# Shaping a minibinder against a PadR family regulator

The starting design is a helical minibinder of 72 residues. Its second and third helices, and the loop leading into the second, rest against the target, a PadR family transcriptional regulator from Gammaproteobacteria.

Target sequence: MSLRHAILTLLATEPASGYDIVRHFKQSLGYFWNAKHQQVYQELRRLSDEGWLEYAEQAQADKPDKKIYSISPGGRAELKRWLAEPVPPNKLNDALLVKLYAGALAEPDNLCEEMARHRATHIATLDSLLEIERRYLALPPTEQVQQRLPYLTLRRGIIGEQAWLAWADEVEPELAARTLS

Starting binder sequence: PDYFAIFYSYIQEAAKRGWKNDDDVFDSFFEASKRIKKRIRADTDLSDDQIDELASDLFDQVHDVVFRLLND

In silico complex, binder last:
């Protein structure tokens, strides 16, 4: 599954602690690869046991020793193998769309409330992605070139959120008209 | 019950015994996860899937707080 390959991808760039990896999922990969902290740490342990990661313990004063993970030669070989494998396009499964498709079977007030909750989430997600974009655009030109493909994954997320919000602008007046009387 | 506070108390108990490294910390979190599931199962009529999801959310919330303190 791709959680291990997402971790291998992050560690192929530079060594990192488990905390740093979890932060990366919250700040950059999380918009297209969602993972719980427990899942990340369980996978780090599995990958280390399988020999795809190495780690060194870094001593700290008055704190537990810190594991710094790095990708092993075996991990690099697996990442290379996986990068060469085709992946199918994702299929859309969206319960909100099913509820809207149900049409008159759904209470308009319930649909309005659901749309408002989803819009708030999408606005918050878009704001987070735009902040990450701002940081990328502030990089020196040479670093922007080096990070262009990771940046384009962020652009896919931004465009997707903008499109969702544009679509919501078409839906909400229709729902509002059905609840006003 | 405040399950965040209960989970956090389990982690505080483990911390008092001492952690040598990150493995000890995460073993304490995995054990606390088992304890909180047992507690929620006893307190509620939630399904196993609902209990697993709640425990996972508690794990992440408490972990975020504790590791922020450990990594200041």
């Amino acid at each position: 599954m791709s959680l291990r390959h997402a971790i291998l991808t992050l560690l192929a760039t530079e060594p990192a602690s488990g905390y740093d990896i979890v932060r990366h999922f919250k700040q950059s990969l999380g918009y297209f690869w969602n993972a719980k902290h427990q899942q990340v740490y369980q996978e780090l342990r599995r990958l280390s046991d399988e020999g795809w990661l190495e780690y060194a313990e870094q001593a700290q004063a008055d704190k537990p020793d810190k594991k710094i993970y790095s990708i092993s030669p075996g991990g690099r070989a697996e990442l290379k193998r996986w990068l060469a494998e085709p992946v199918p396009p994702n299929k859309l499964n969206d319960a909100l769309l099913v509820k809207l498709y149900a049409g008159a079977l759904a209470e308009p007030d319930n649909l309005c409330e659901e749309m408002a909750r989803h819009r708030a989430t999408h606005i918050a997600t878009l704001d987070s992605l735009l902040e990450i974009e701002r940081r990328y655009l502030a990089l020196p030109p040479t670093e922007q070139v080096q990070q262009r493909l990771p940046y384009l994954t962020l652009r896919r997320g931004i465009i997707g959120e903008q499109a969702w919000l544009a679509w919501a602008d078409e839906v909400e007046p229709e729902l509002a008209a059905r609840t006003l009387s | 019950p405040d399950y965040f506070a209960i989970f956090y108390s389990y982690i505080q108990e483990a911390a008092k015994r001492g952690w040598k490294n990150d493995d000890d910390v995460f073993d304490s979190f995995f054990e606390a996860s088992k304890r909180i599931k047992k507690r929620i199962r006893a307190d509620t009529d939630l399904s196993d899937d609902q209990i697993d999801e709640l425990a996972s959310d508690l794990f992440d919330q408490v972990h975020d707080v504790v590791f922020r303190l450990l990594n200041d």

Binder helix 2 lies beside target Tyr41, Arg45 and Lys67, while the preceding loop meets target Pro64 and Asp65. Binder helix 3 runs from target Lys36, past His37, to Tyr19.

All structures and binding outcomes here are predictions, with no experimental measurements behind them. Each trial changes the binder and is compared with the baseline, the best design up to that point.

## Around the target's Pro64 loop and neighbouring strands

Problem 1. True or false: the Asp22Glu/Asn71Phe variant is predicted to outperform the starting design in binding.

Solution. True, it is predicted to bind better. Binder Glu22 keeps aspartate's hydrogen bonds to the backbone of target Asp65 and Lys67 and, being one carbon longer, also bonds to target Tyr41 and the Tyr19 backbone. Binder Asn71 leans only on target Tyr19, whereas Phe71 nestles among Tyr19, Pro64 and Lys66 and bonds to Lys66 through its backbone. Longer reach and more nonpolar surface may both help, but their contributions cannot be separated. Both changes enter the baseline.

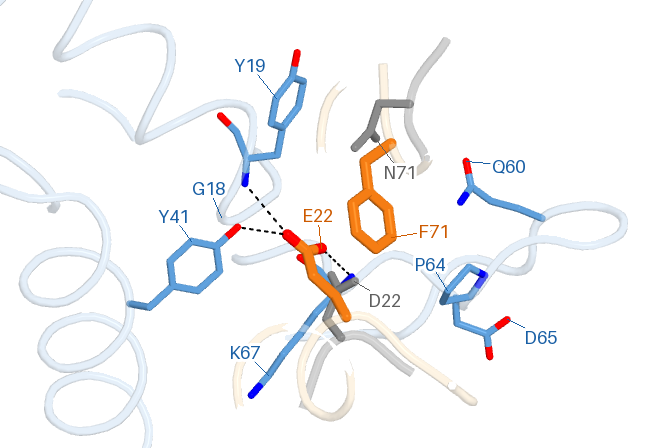
Asp22Glu/Asn71Phe, with old side chains in gray, new ones in orange, and target residues including Tyr19, Tyr41, Pro64 and Lys67 in blue. Only one of the repeated predictions is pictured each time, with dashes for its possible hydrogen bonds; only those that persist from model to model count as bonds in the text.

Problem 2. If I introduce Leu70Asp, does predicted binding go down?

Solution. Yes, it drops in the prediction. Binder Leu70 rests on target Pro64, and its backbone bonds to target Gln60. Aspartate holds no lasting contact, and binder Glu22 also loses its links to target Tyr19 and Tyr41. A short, charged side chain is probably a poor partner for proline's nonpolar ring. Leucine stays.

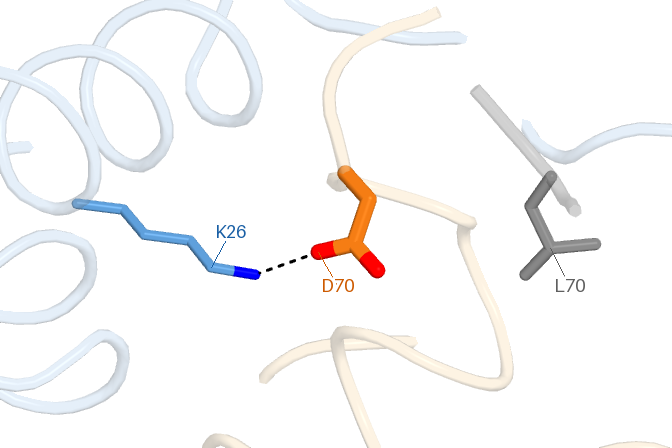
Leu70Asp, with the old binder superimposed on the new pose and target Lys26 drawn.

Problem 3. Would the Asp23Gln variant be preferred over the baseline for engaging the target?

Solution. No, the baseline is predicted to bind better. Binder Asp23 forms salt bridges with target Arg45 and Lys67, while neutral glutamine offers only a hydrogen bond to Lys67. Binder Phe26 also slips off target Arg45. This basic patch appears to need a negative charge, and aspartate is retained.

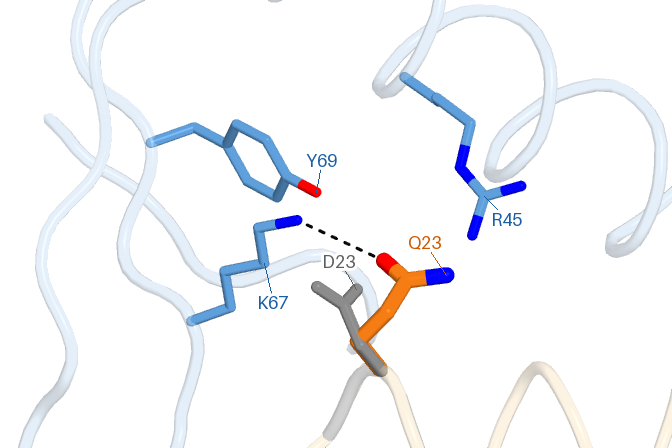
Asp23Gln beside target Arg45, Lys67 and Tyr69.

Problem 4. If you try Asn21Arg/Ser56Gln, what outcome for binding do you anticipate?

Solution. Essentially no difference is predicted. Binder Asn21 hydrogen-bonds to target Glu57 and lies against Asp65, but arginine only grazes these acids despite its opposite charge. Binder position 56 touches target Lys36 as either serine or glutamine. Binder Glu22 loses some contact with target Tyr19 and Tyr41, so the contacts do not readily explain the tie. Neither change is kept.

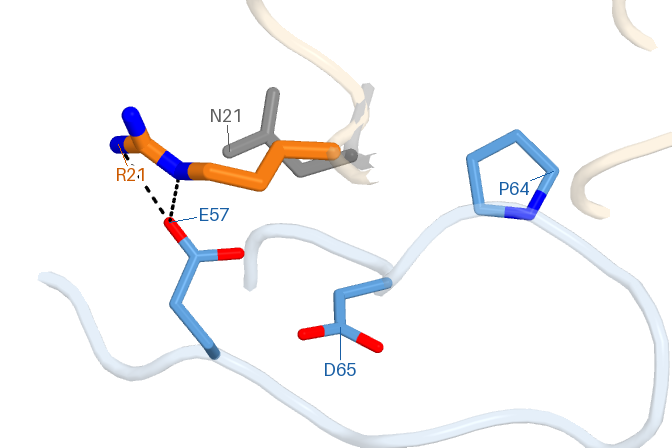
Asn21Arg near target Glu57, Pro64 and Asp65.

## The two ends of helix 3

Problem 5. Does Asp72Glu make this binder stickier to the target?

Solution. No, it is modelled as about equally sticky. Binder Asp72, the terminal residue, touches target Tyr19 and forms a salt bridge with target Arg23. Glutamate stays against Tyr19 and hydrogen-bonds to it but gives up the bridge, plausibly an even trade. The baseline keeps aspartate.

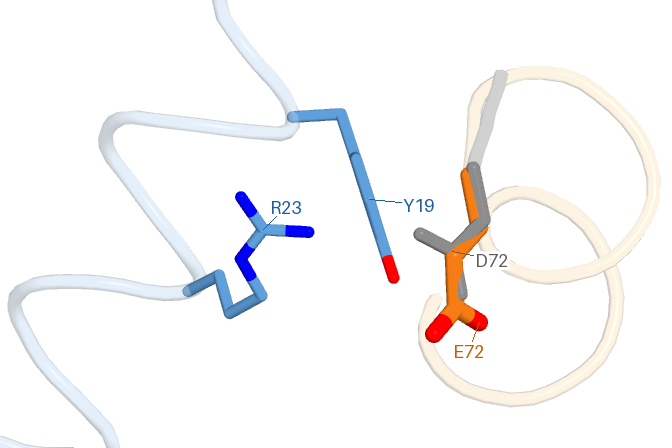
Asp72Glu with target Tyr19 and Arg23.

Problem 6. True or false: the Asp72Gln variant would outperform the baseline in predicted binding.

Solution. False, the two are predicted to tie. Glutamine preserves the contact with target Tyr19 but lacks the charge to pair with target Arg23, while binder Asp60 picks up a contact with target Lys36. The terminal salt bridge again seems dispensable, perhaps because chain ends tend to be mobile and exposed to water. The change is not adopted.

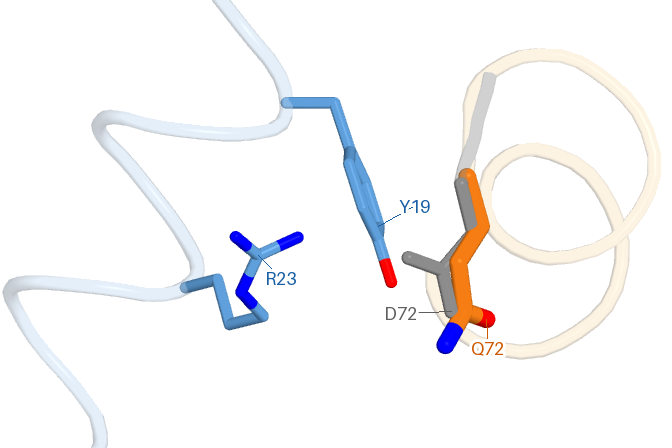
Asp72Gln with target Tyr19 and Arg23.

Problem 7. If I introduce Glu53Asp, does predicted binding go down?

Solution. No, computed binding holds steady. Binder Glu53 forms a salt bridge with target Lys36, whereas the shorter aspartate makes no consistent contact. Binder Asp57 pairs with the same lysine, which may cushion the loss. Glutamate remains in the baseline.

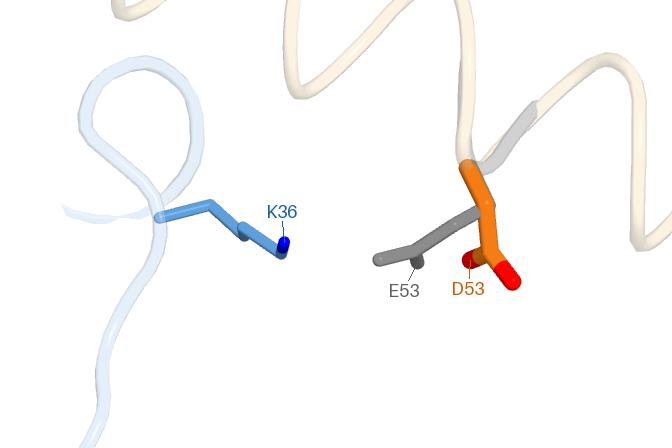
Glu53Asp and target Lys36.

Problem 8. Would the Leu69Lys variant be preferred over the baseline for engaging the target?

Solution. No, neither is predicted to bind better. Both leucine and lysine hydrogen-bond to target Lys63 through the binder's backbone. That bond needs no particular side chain, which likely explains why such different residues tie. Leucine is retained.

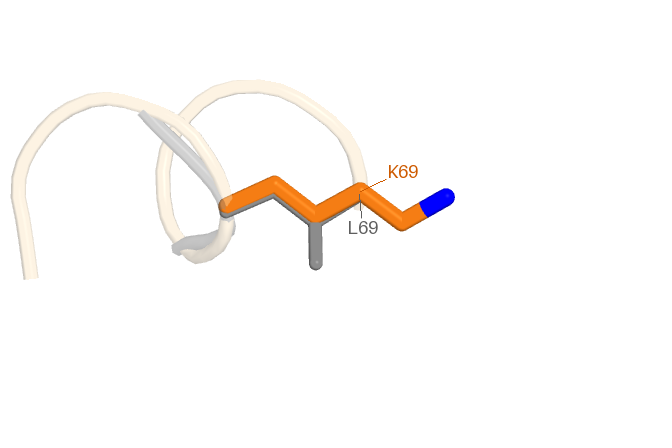
Leu69Lys, with no target residue near enough to be drawn.

## Facing the target's helices and adjoining loops

Problem 9. If you try His63Tyr, what outcome for binding do you anticipate?

Solution. A large improvement is predicted. Binder His63 touches and hydrogen-bonds to target His37 and Tyr41. Tyrosine stays against both, keeps the bond to Tyr41, and extends to target Tyr19 and Val22. Meanwhile, binder Asp64 takes over hydrogen bonding to target His37. The larger ring probably fills this mostly aromatic pocket more completely while still offering a polar group. Tyr63 joins the baseline.

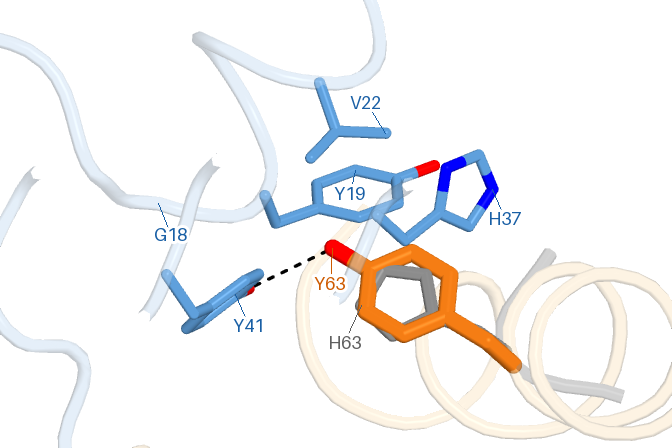
His63Tyr among target Gly18, Tyr19, Val22, His37 and Tyr41.

Problem 10. With binder Tyr63 in place, does Asp23Gln make the design stickier?

Solution. No, it is predicted to be less sticky. Salt bridges to target Arg45 and Lys67 again give way to a hydrogen bond with Lys67. Target Arg45 also loses its contact with binder Phe26 and its salt bridge with binder Asp27. Better packing elsewhere apparently does not remove the need for this charge. Aspartate stays.

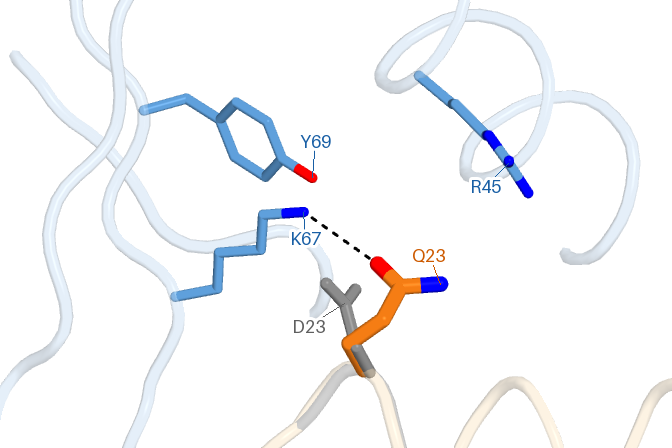
Asp23Gln with target Arg45, Lys67 and Tyr69.

Problem 11. True or false: the Leu70Gly variant would outperform the baseline in predicted binding.

Solution. False, it is predicted to underperform by a wide margin. Glycine has no side chain to lay on target Pro64, and its backbone bonds to target Lys63 instead of Gln60. Binder Asn21 loses packing against target Glu57 and Asp65, and binder Glu22 loses its bond to target Tyr19, although contacts with target Lys67 and Gln42 are gained. Together with Leu70Asp, this suggests that leucine's nonpolar bulk helps seat the surrounding interface. The baseline is unchanged.

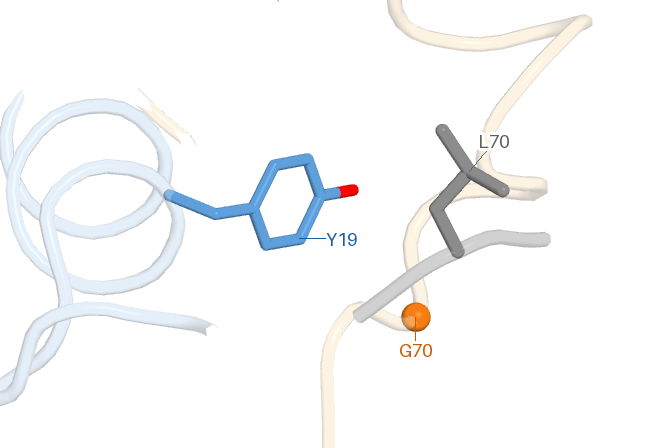
Leu70Gly, with the old binder superimposed on the new pose and target Tyr19 drawn.

Problem 12. If I introduce Leu69Lys into the current baseline, does predicted binding go down?

Solution. No, it is expected to hold steady. The backbone hydrogen bond to target Lys63 survives as before, supporting the view that this side chain contributes little. The change is left out.

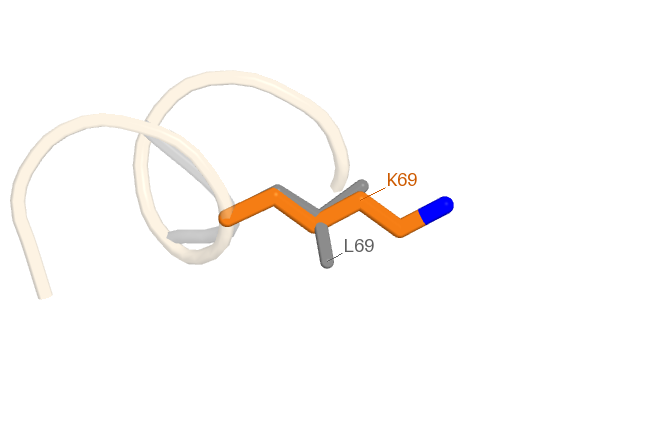
Leu69Lys, with no target residue within drawing distance.

Problem 13. Would the Asp60His variant be preferred over the baseline for engaging the target?

Solution. No, the baseline has the better predicted binding. Either residue lies against target His37, so the differences appear nearby. Binder Glu53 and Asp57 both lose their salt bridges to target Lys36, and binder Phe26 trades contact with target Arg45 for His37. Replacing a small acid with a bulkier, mostly neutral ring may disturb the acidic stretch that holds the lysine. Aspartate is kept.

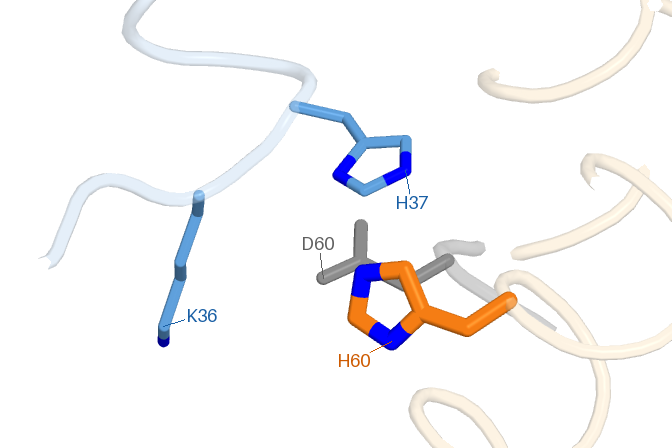
Asp60His beside target Lys36 and His37.

## Around the target's Tyr19

Problem 14. If you try Tyr63Gln/Asp72Ile, what outcome for binding do you anticipate?

Solution. A steep decline is predicted. Binder Gln63 touches target His37 and Tyr41, bonding to His37, but lacks tyrosine's reach to Tyr19 and Val22 and its bond to Tyr41. Binder Asp64 loses its bond to target His37. Binder Ile72 leaves target Tyr19 and Arg23 and merely brushes Lys63. Earlier trials point to the missing aromatic ring as the likelier cause, but neither change is tested alone. Both are discarded.

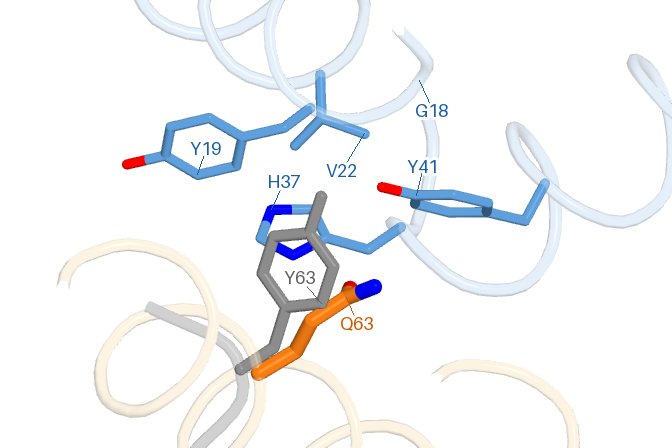
Tyr63Gln among target Gly18, Tyr19, Val22, His37 and Tyr41.

Problem 15. Does Arg68Pro make this binder stickier to the target?

Solution. Yes, it is modelled as stickier. Binder Arg68 only skims target Tyr19, whereas proline settles against it. Proline rings often pack well on aromatic faces, and their usual disruption of a helix may matter less so near the chain's end. The change is carried forward.

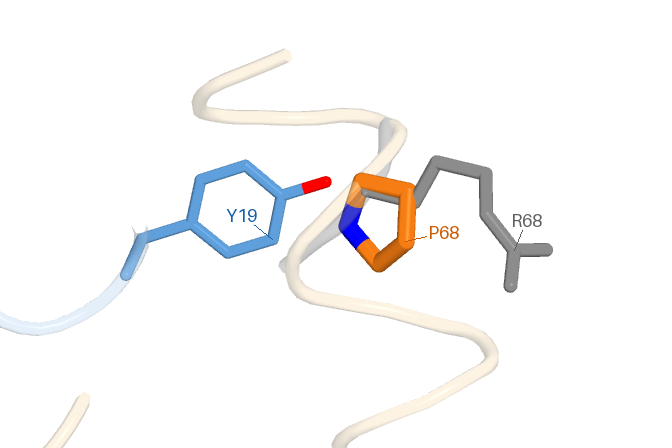
Arg68Pro next to target Tyr19.

## The whole interface

The best design carries Asp22Glu/His63Tyr/Arg68Pro/Asn71Phe. It is predicted to bind far better than the start, and its interface is modelled with confidence.

Final binder sequence: PDYFAIFYSYIQEAAKRGWKNEDDVFDSFFEASKRIKKRIRADTDLSDDQIDELASDLFDQVYDVVFPLLFD

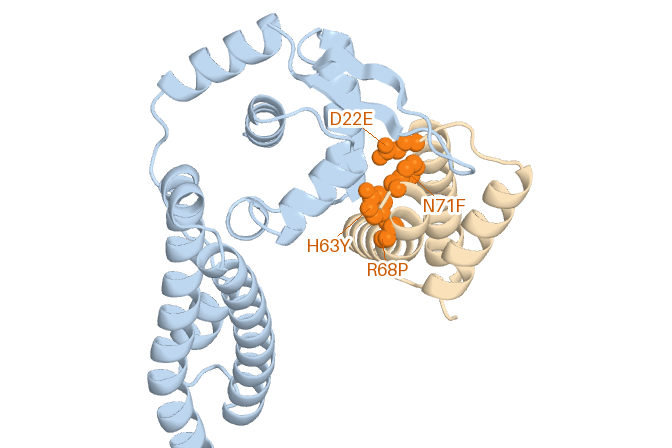
The final complex, with the target in pale blue, the binder in pale orange, and side chains that differ from the start as orange spheres.

The predictions favor rings and nonpolar bulk along the end of binder helix 3. Binder Tyr63 fits among target Tyr19, Val22, His37 and Tyr41, binder Pro68 meets target Tyr19, and binder Leu70 covers target Pro64. Binder Glu22, a long hydrogen-bond acceptor, and aromatic Phe71 are favored as a pair.

They also favor small acids at binder position 23, facing target Arg45 and Lys67, and at binder position 60, beside target His37. Binder positions 21, 53, 56, 69 and 72 each accept at least one alternative with little predicted effect. The changes to avoid in the binder are neutralizing Asp23, putting histidine in place of Asp60, stripping away Leu70's nonpolar side chain and, most likely, exchanging Tyr63 for a smaller polar residue.